# Substitutions in a nanobody against PilT

The target is the twitching motility protein PilT from Candidatus Thermoplasmatota.

Target sequence: MSRMINHTSPIVGGLVKVVLDTNALLAPFSRGIWLEDELQRVLGGVEIYVPSSVLEELRRLSGGMPEARAALLLASRYRTVEVSGRGDEGVLEAASRLGAVLVTNDARLRAEARRRGIRVAFLRTMSRLEVEG

Starting nanobody, numbered sequentially along the chain: QVQLVESGGGSVQPGESLRLSCQASGRIDSIFWKAWYRQAPGKQRELVARILMSGKLIYGDSAWGRFTISRDNTRNTVYLQMTSLNVEDTAVYYCNGLFLVSVEEAEIYPYWGRGTQVTVSS

Here is the predicted structure of the unmutated complex.
Amino acid sequence: MSRMINHTSPIVGGLVKVVLDTNALLAPFSRGIWLEDELQRVLGGVEIYVPSSVLEELRRLSGGMPEARAALLLASRYRTVEVSGRGDEGVLEAASRLGAVLVTNDARLRAEARRRGIRVAFLRTMSRLEVEG
Amino acid sequence: QVQLVESGGGSVQPGESLRLSCQASGRIDSIFWKAWYRQAPGKQRELVARILMSGKLIYGDSAWGRFTISRDNTRNTVYLQMTSLNVEDTAVYYCNGLFLVSVEEAEIYPYWGRGTQVTVSS
Repeated sequence: MSRMINHTSPIVGGLVKVVLDTNALLAPFSRGIWLEDELQRVLGGVEIYVPSSVLEELRRLSGGMPEARAALLLASRYRTVEVSGRGDEGVLEAASRLGAVLVTNDARLRAEARRRGIRVAFLRTMSRLEVEG
Repeated sequence: QVQLVESGGGSVQPGESLRLSCQASGRIDSIFWKAWYRQAPGKQRELVARILMSGKLIYGDSAWGRFTISRDNTRNTVYLQMTSLNVEDTAVYYCNGLFLVSVEEAEIYPYWGRGTQVTVSS
């Protein structure tokens, strides 16, 4: 159980970039899913990005939600991508710019991602991700 | 940093019961959830049961109606009570959990035990 992919991305052809929305960062705590393992299973090696708008939302939530404070700590392990849009637009902006898979369960955001040709990973069950697009 | 140790496995006959225990040790600031998984020969590892920090219980399909997860927060221990065991329950059972650990810097990380064998044979 000791082999782990560290923060420095090794040269493995085709690392998949992923962008997390707010609820994806909360899922490890609210749903009991370890998102890194699920991403590895469905996409292989990944580079995880968090839009600046998502970090700001988590900061606002952290005053009243312990899970948001934990999610902020988790997010500090990942790369930040600066975005100008707020909410869904910030997340879509990041995914488009990076050519990344968007991780979200929000139905409205999934539909908009599909319209823009952005691949989506979403939780079908309590513990399993699936990819569409 | 965190060590999970399972106990209570063994060999039993169909219809019998077993209680598995998993004790967590190390420097643990918070426990977000604990779970039991199992892996039978030739099969993928599957969720048996999970208990979230809130106390919410989640059961996998194989455990429905026969297995109960519980915890003792004062002893950092999680249990799996298994009843009406059958030969298809033969597997290695693993304890797993998500923990906040602050040794030098705060870190959130999942940990796995080494597993305990349960064998149900007629």

All structures and binding effects here are computed, and none has been tested experimentally.

## 1. L98W/P110I

In the binder's CDR3, L98 rests against target P28, F29 and W34, and P110 also meets that tryptophan. L98W/P110I is expected to lower affinity sharply. No reliable pose emerges, so the starting design remains the incumbent. The added tryptophan may crowd the patch, or losing proline may loosen the loop.

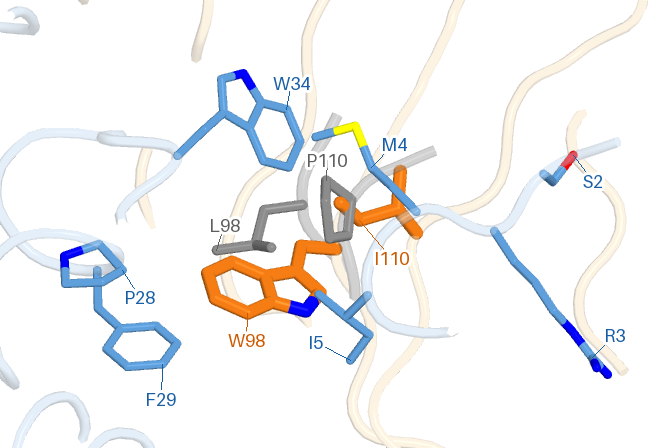
L98W/P110I near target P28, F29 and W34, with old side chains gray, new ones orange and target residues blue. These views use one predicted model apiece and draw its polar contacts as dashes; the text counts only contacts that most of the models share.

## 2. F32V/L52H

Binder F32, in CDR1, contacts target F29 and A70, while binder L52, in CDR2, grazes target S30, R31 and G32. In the model, F32V/L52H seems to diminish affinity greatly. The binder's placement becomes uncertain. Valine may cover too little nonpolar surface, though the more polar histidine could also contribute.

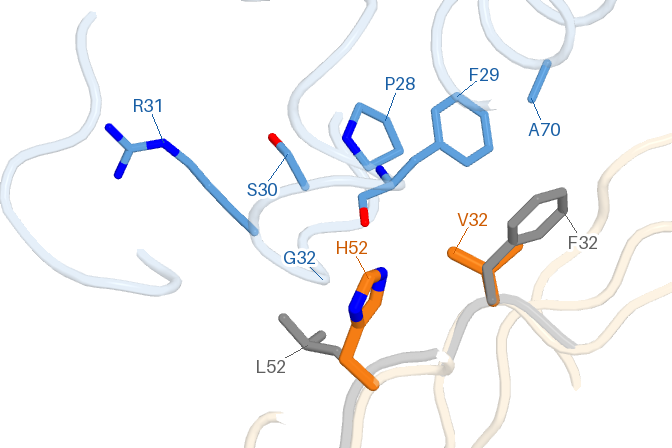
F32V/L52H laid onto the incumbent's pose, near target F29, S30, R31 and A70.

## 3. A106W/I108V

In CDR3, A106 touches target L73. Binder I108 lies against target F29, A70 and L73, and its backbone hydrogen-bonds to target R77. Predicted binding goes down with A106W/I108V. The tryptophan only brushes target L73, and valine keeps just target F29 and the backbone bond. Packing seems to be lost at 108 with nothing gained at 106.

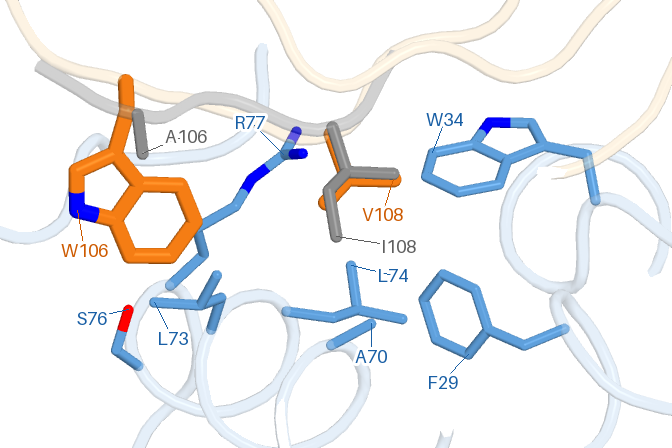
A106W/I108V beside target F29, A70, L73 and R77.

## 4. F32S/I108Y

Binder F32 and I108 both cover target F29 and A70. With F32S/I108Y, modeled binding weakens severely, and no convincing complex forms. Serine probably leaves this hydrophobic patch exposed, and tyrosine may be too bulky for the isoleucine's space.

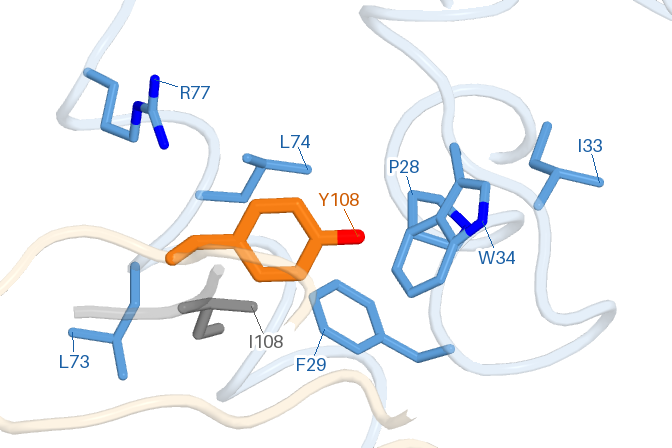
I108Y among target F29, W34, L73 and L74.

## 5. I108L/Y109R

Binder I108 sits on target F29, A70 and L73, whereas its neighbor Y109 has no lasting contact. There is reason to expect that I108L/Y109R makes binding neither much stronger nor much weaker, so the incumbent stays.

Leucine meets target F29 and L74 and keeps the backbone bond, while arginine skims target W34. Binder L100 and A106 gain contacts with target L73 and R77, respectively. An aliphatic side chain of equal size appears acceptable at 108.

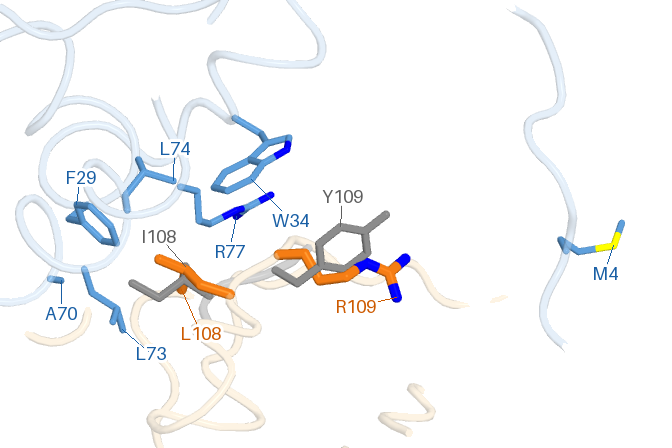
I108L/Y109R with target F29, W34, L74 and R77.

## 6. F32W/W33L

In CDR1, F32 touches target F29 and A70, while binder W33 lies over target G32 and hydrogen-bonds to the backbone of target P28. For F32W/W33L, computed binding deteriorates versus the incumbent.

The new tryptophan additionally reaches target P66 and E67, but leucine retains only target G32. Since contacts grow at binder position 32, the likelier cost is the lost ring at 33. Glycine leaves the target backbone exposed, and a flat ring can cover it well.

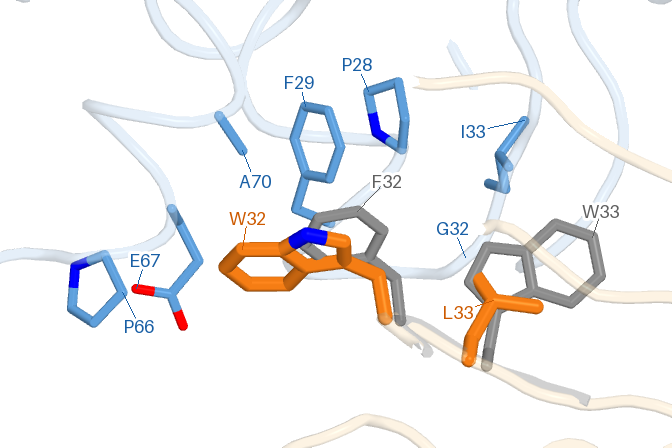
F32W/W33L near target P28, F29, G32, P66 and E67.

## 7. F32L/W33F

The same binder pair, F32 on target F29 and A70 and W33 on target P28 and G32, now becomes leucine and phenylalanine. F32L/W33F is expected to raise affinity, and this design becomes the incumbent.

Binder F33 covers target P28 and G32 without the hydrogen bond, and L32 keeps target F29. Binder L52 gains target R31 and binder M53 gains target F29 and P66, although I108 leaves target A70. The ring at 33 may matter more than the hydrogen bond, and closer CDR2 packing may help.

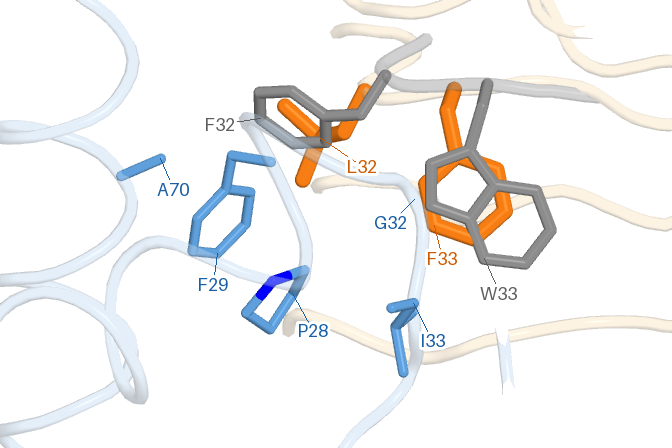
F32L/W33F beside target P28, F29, G32 and A70.

## 8. M53N/A106L

Binder M53 now contacts target F29, P66 and E67, and binder A106 contacts target L73 and R77. M53N/A106L seems to diminish predicted affinity drastically. The model cannot place the binder with confidence. Leucine may not fit where alanine approaches the target helix, and asparagine gives up methionine's nonpolar reach.

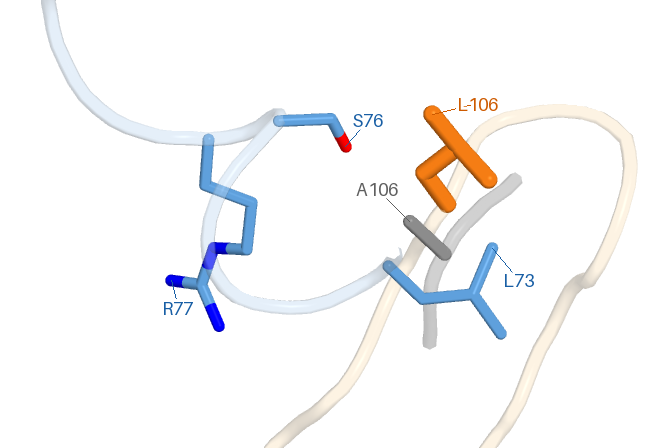
A106L next to target L73, S76 and R77.

## 9. L98F/Y109T

Binder L98 nestles among target P28, F29 and W34, and in this incumbent Y109 touches target R3. What happens to modeled binding with L98F/Y109T is that it falls steeply. No dependable pose remains. As in design 1, an aromatic at 98 may be too large, though neither design isolates that substitution.

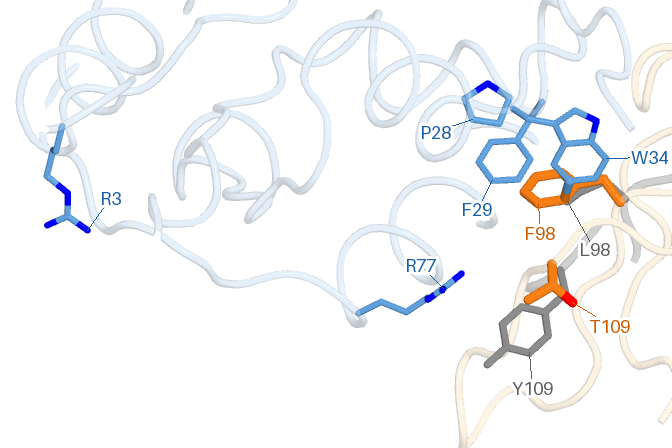
L98F/Y109T with target R3, P28, F29 and W34.

## 10. L32F/M53S

Binder L32 and M53 share target F29, and the methionine extends to target P66 and E67. With L32F/M53S, predicted binding holds roughly steady, and the incumbent is kept.

Serine makes no stable contact, but binder F32 and I108 regain target A70. Binder R45 adds a backbone hydrogen bond with target R128, while some CDR3 packing disappears. Gains and losses plausibly cancel, and methionine at 53 looks replaceable.

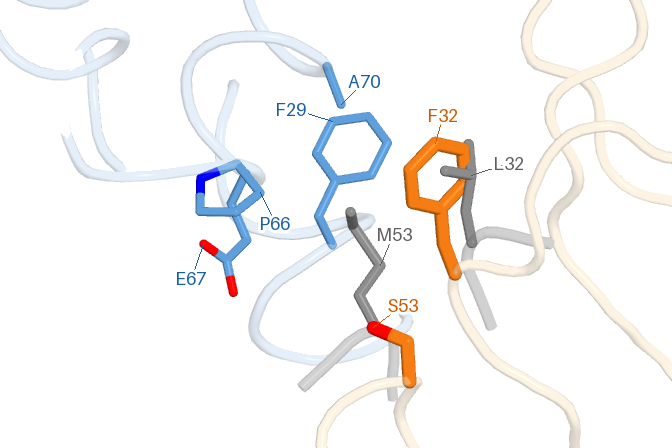
L32F/M53S near target F29, P66, E67 and A70.

## 11. L52I/Y109E

Binder L52 lies along target S30 and R31, and binder Y109 against target R3. There is reason to expect that L52I/Y109E makes binding stronger, and both substitutions are carried forward.

Isoleucine keeps the same partners, while glutamate forms a salt bridge with target R77. Binder L98 loses target P28, and I108 loses target F29. Pairing a negative charge with an arginine already held by the CDR3 backbone is the likeliest benefit, but isoleucine may share the credit.

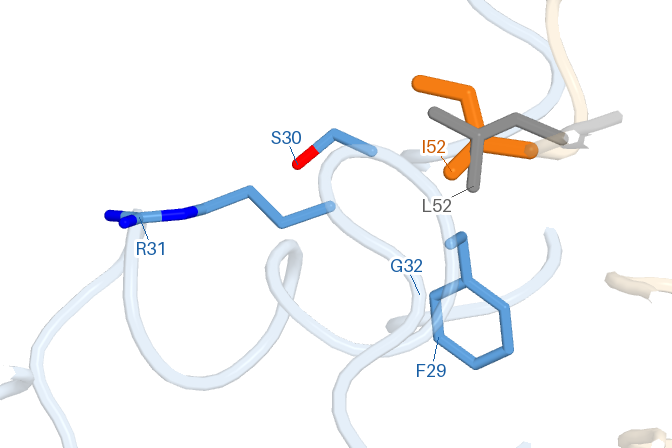
L52I alongside target S30, R31 and G32.

## 12. L32V/F33I

Binder L32 touches target F29, and binder F33 covers target G32. For L32V/F33I, binding is predicted to deteriorate versus the incumbent.

Both residues keep their partners, and binder L98 and I108 recover the contacts just lost, but binder R50 loses a hydrogen bond to target S127. These mixed changes explain little. As in design 6, an aliphatic residue at 33 may be a poor substitute for a ring.

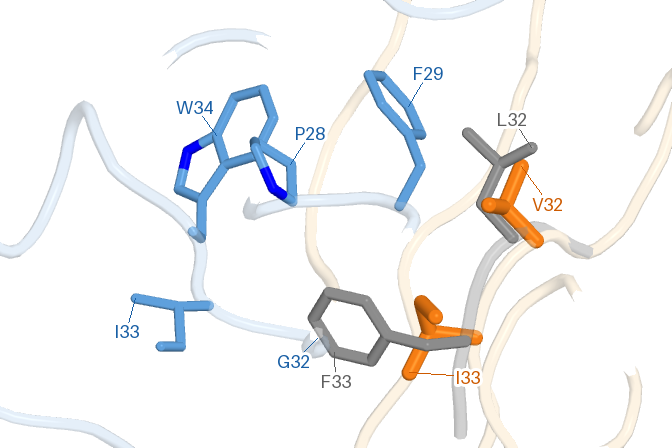
L32V/F33I by target P28, F29 and G32.

## 13. L98I/A106Y

Binder L98 contacts target F29 and W34, and binder A106 contacts target L73 and R77. L98I/A106Y is expected to lower affinity greatly.

Isoleucine reaches target P28, F29 and W34, but tyrosine finds no steady partner. Binder F33 and R50 pick up target R31, and the latter loses its hydrogen bonds to the backbone of target G32 and M126. This suggests that the binder shifts, whether from bulk at 106 or altered branching at 98.

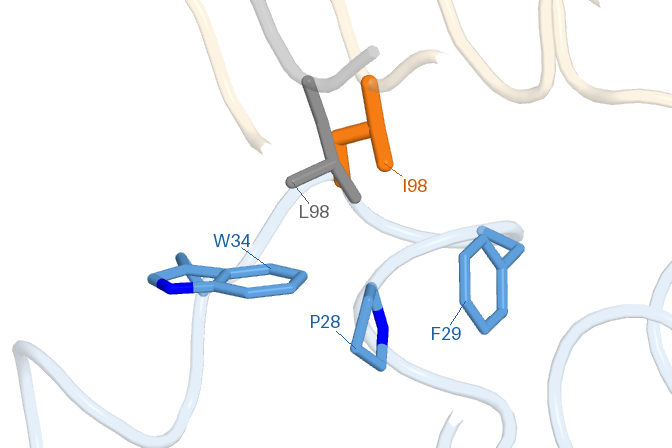
L98I among target P28, F29 and W34.

## 14. R50Q/A106M

In CDR2, R50 hydrogen-bonds to target S127 and the backbone of target R31, G32 and M126. Binder A106 sits against target L73 and R77. R50Q/A106M seems to diminish computed affinity by a wide margin.

Glutamine keeps only the bond to target R31, and methionine touches only target L73, although binder Q44 gains a hydrogen bond to target R128. Shorter and uncharged, glutamine probably cannot span the backbone carbonyls that arginine bridges.

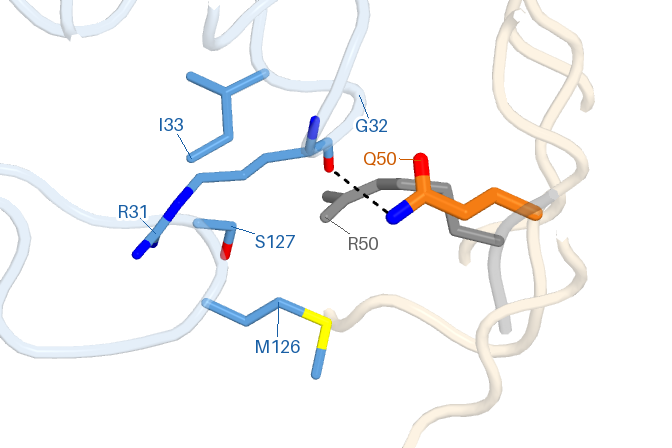
R50Q with target R31, G32, M126 and S127.

## 15. I108K/E109F

Binder I108 leans on target W34, L73 and L74, and binder E109 pairs with target R77. Predicted binding goes far down with I108K/E109F, and the model settles on no trustworthy pose. Lysine would put a positive charge on a hydrophobic patch beside an arginine, and phenylalanine cannot form the salt bridge, so both plausibly hurt.

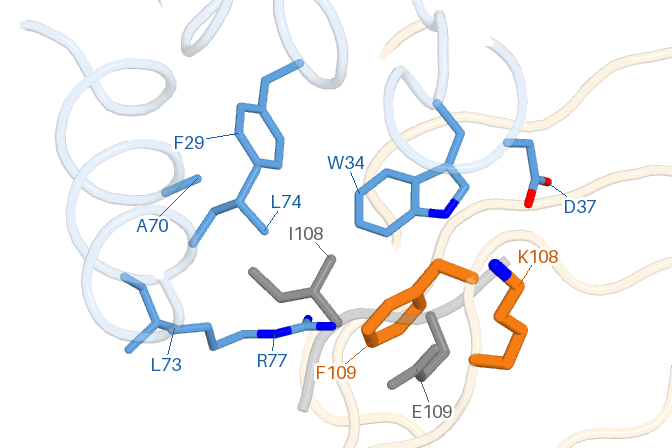
I108K/E109F laid onto the incumbent's pose, near target W34, L73, L74 and R77.

## 16. L32W/F33Y

Binder L32 touches only target F29, and binder F33 only target G32. With L32W/F33Y, modeled binding improves, making this design the incumbent.

Tryptophan spans target F29, P66, E67 and A70, while tyrosine covers target P28 and G32. Binder M53 gives up target F29 and P66. In CDR3, L98 regains target P28, I108 regains target F29, and A106 adds a backbone hydrogen bond with target R77. Tryptophan makes the same contacts in design 6, so its broad coverage may pay off only beside an aromatic at 33, though those designs also differ at 52 and 109.

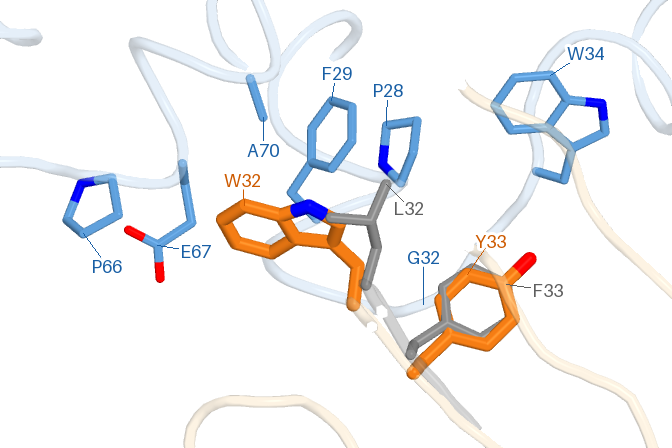
L32W/F33Y with target P28, F29, G32, P66, E67 and A70.

## 17. L100W/I108F

In CDR3, L100 lightly brushes target L73, and I108 fits against target F29, L73 and L74. There is reason to expect that L100W/I108F makes binding much weaker.

Tryptophan reaches target A70 and L73. Phenylalanine keeps the backbone bond and target L74, but trades target F29 and L73 for W34 and R77, and binder A106 stops packing against that arginine. The two large rings may push CDR3 out of its close fit.

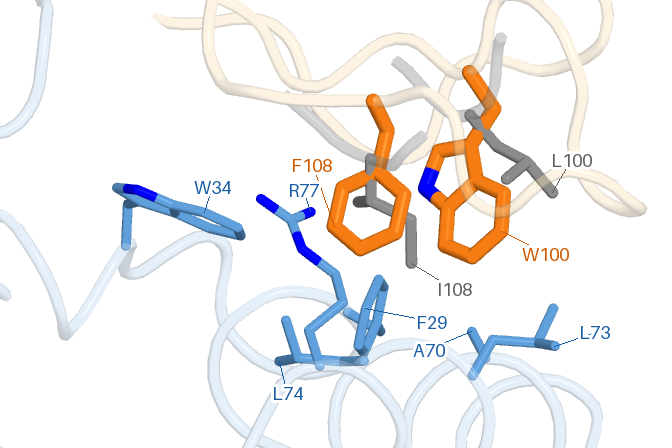
L100W/I108F near target F29, W34, A70, L73 and R77.

## The resulting nanobody

Design 16 is the best overall. It carries F32W/W33Y/L52I/Y109E relative to the start and is predicted to bind far better, with a confidently modeled interface.

Final sequence: QVQLVESGGGSVQPGESLRLSCQASGRIDSIWYKAWYRQAPGKQRELVARIIMSGKLIYGDSAWGRFTISRDNTRNTVYLQMTSLNVEDTAVYYCNGLFLVSVEEAEIEPYWGRGTQVTVSS

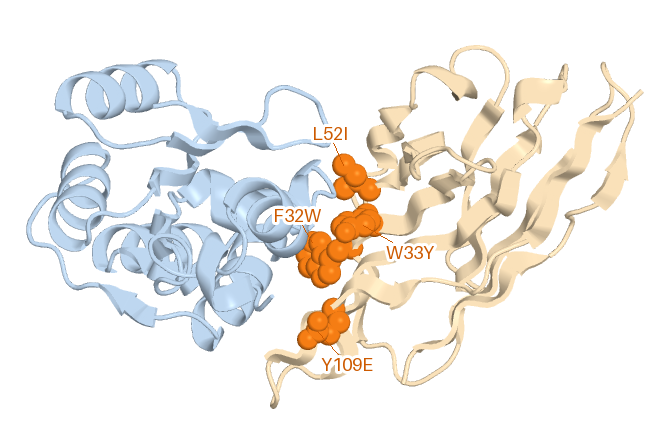
The final complex, with the target pale blue, the binder pale orange and side chains that differ from the start as orange spheres.

The predictions favor a binder that covers the nonpolar surface around target F29 and L73 and adds polar anchors nearby. In CDR1, they favor an aromatic at 33 over target P28 and G32, with binder W32 and Y33 the best pair tried. In CDR2, they favor arginine at 50 to bond with the target backbone, and isoleucine or leucine at 52. In CDR3, they favor leucine at 98, a small alanine at 106, isoleucine or leucine at 108, glutamate at 109 facing target R77, and the original proline at 110 against target W34.

Because substitutions come in pairs, the cautions are inferences. The predictions disfavor valine or serine at binder position 32, aliphatic residues at 33, loss of arginine at 50, aromatics or isoleucine at 98, bulk at 106, and aromatic, charged or smaller residues at 108.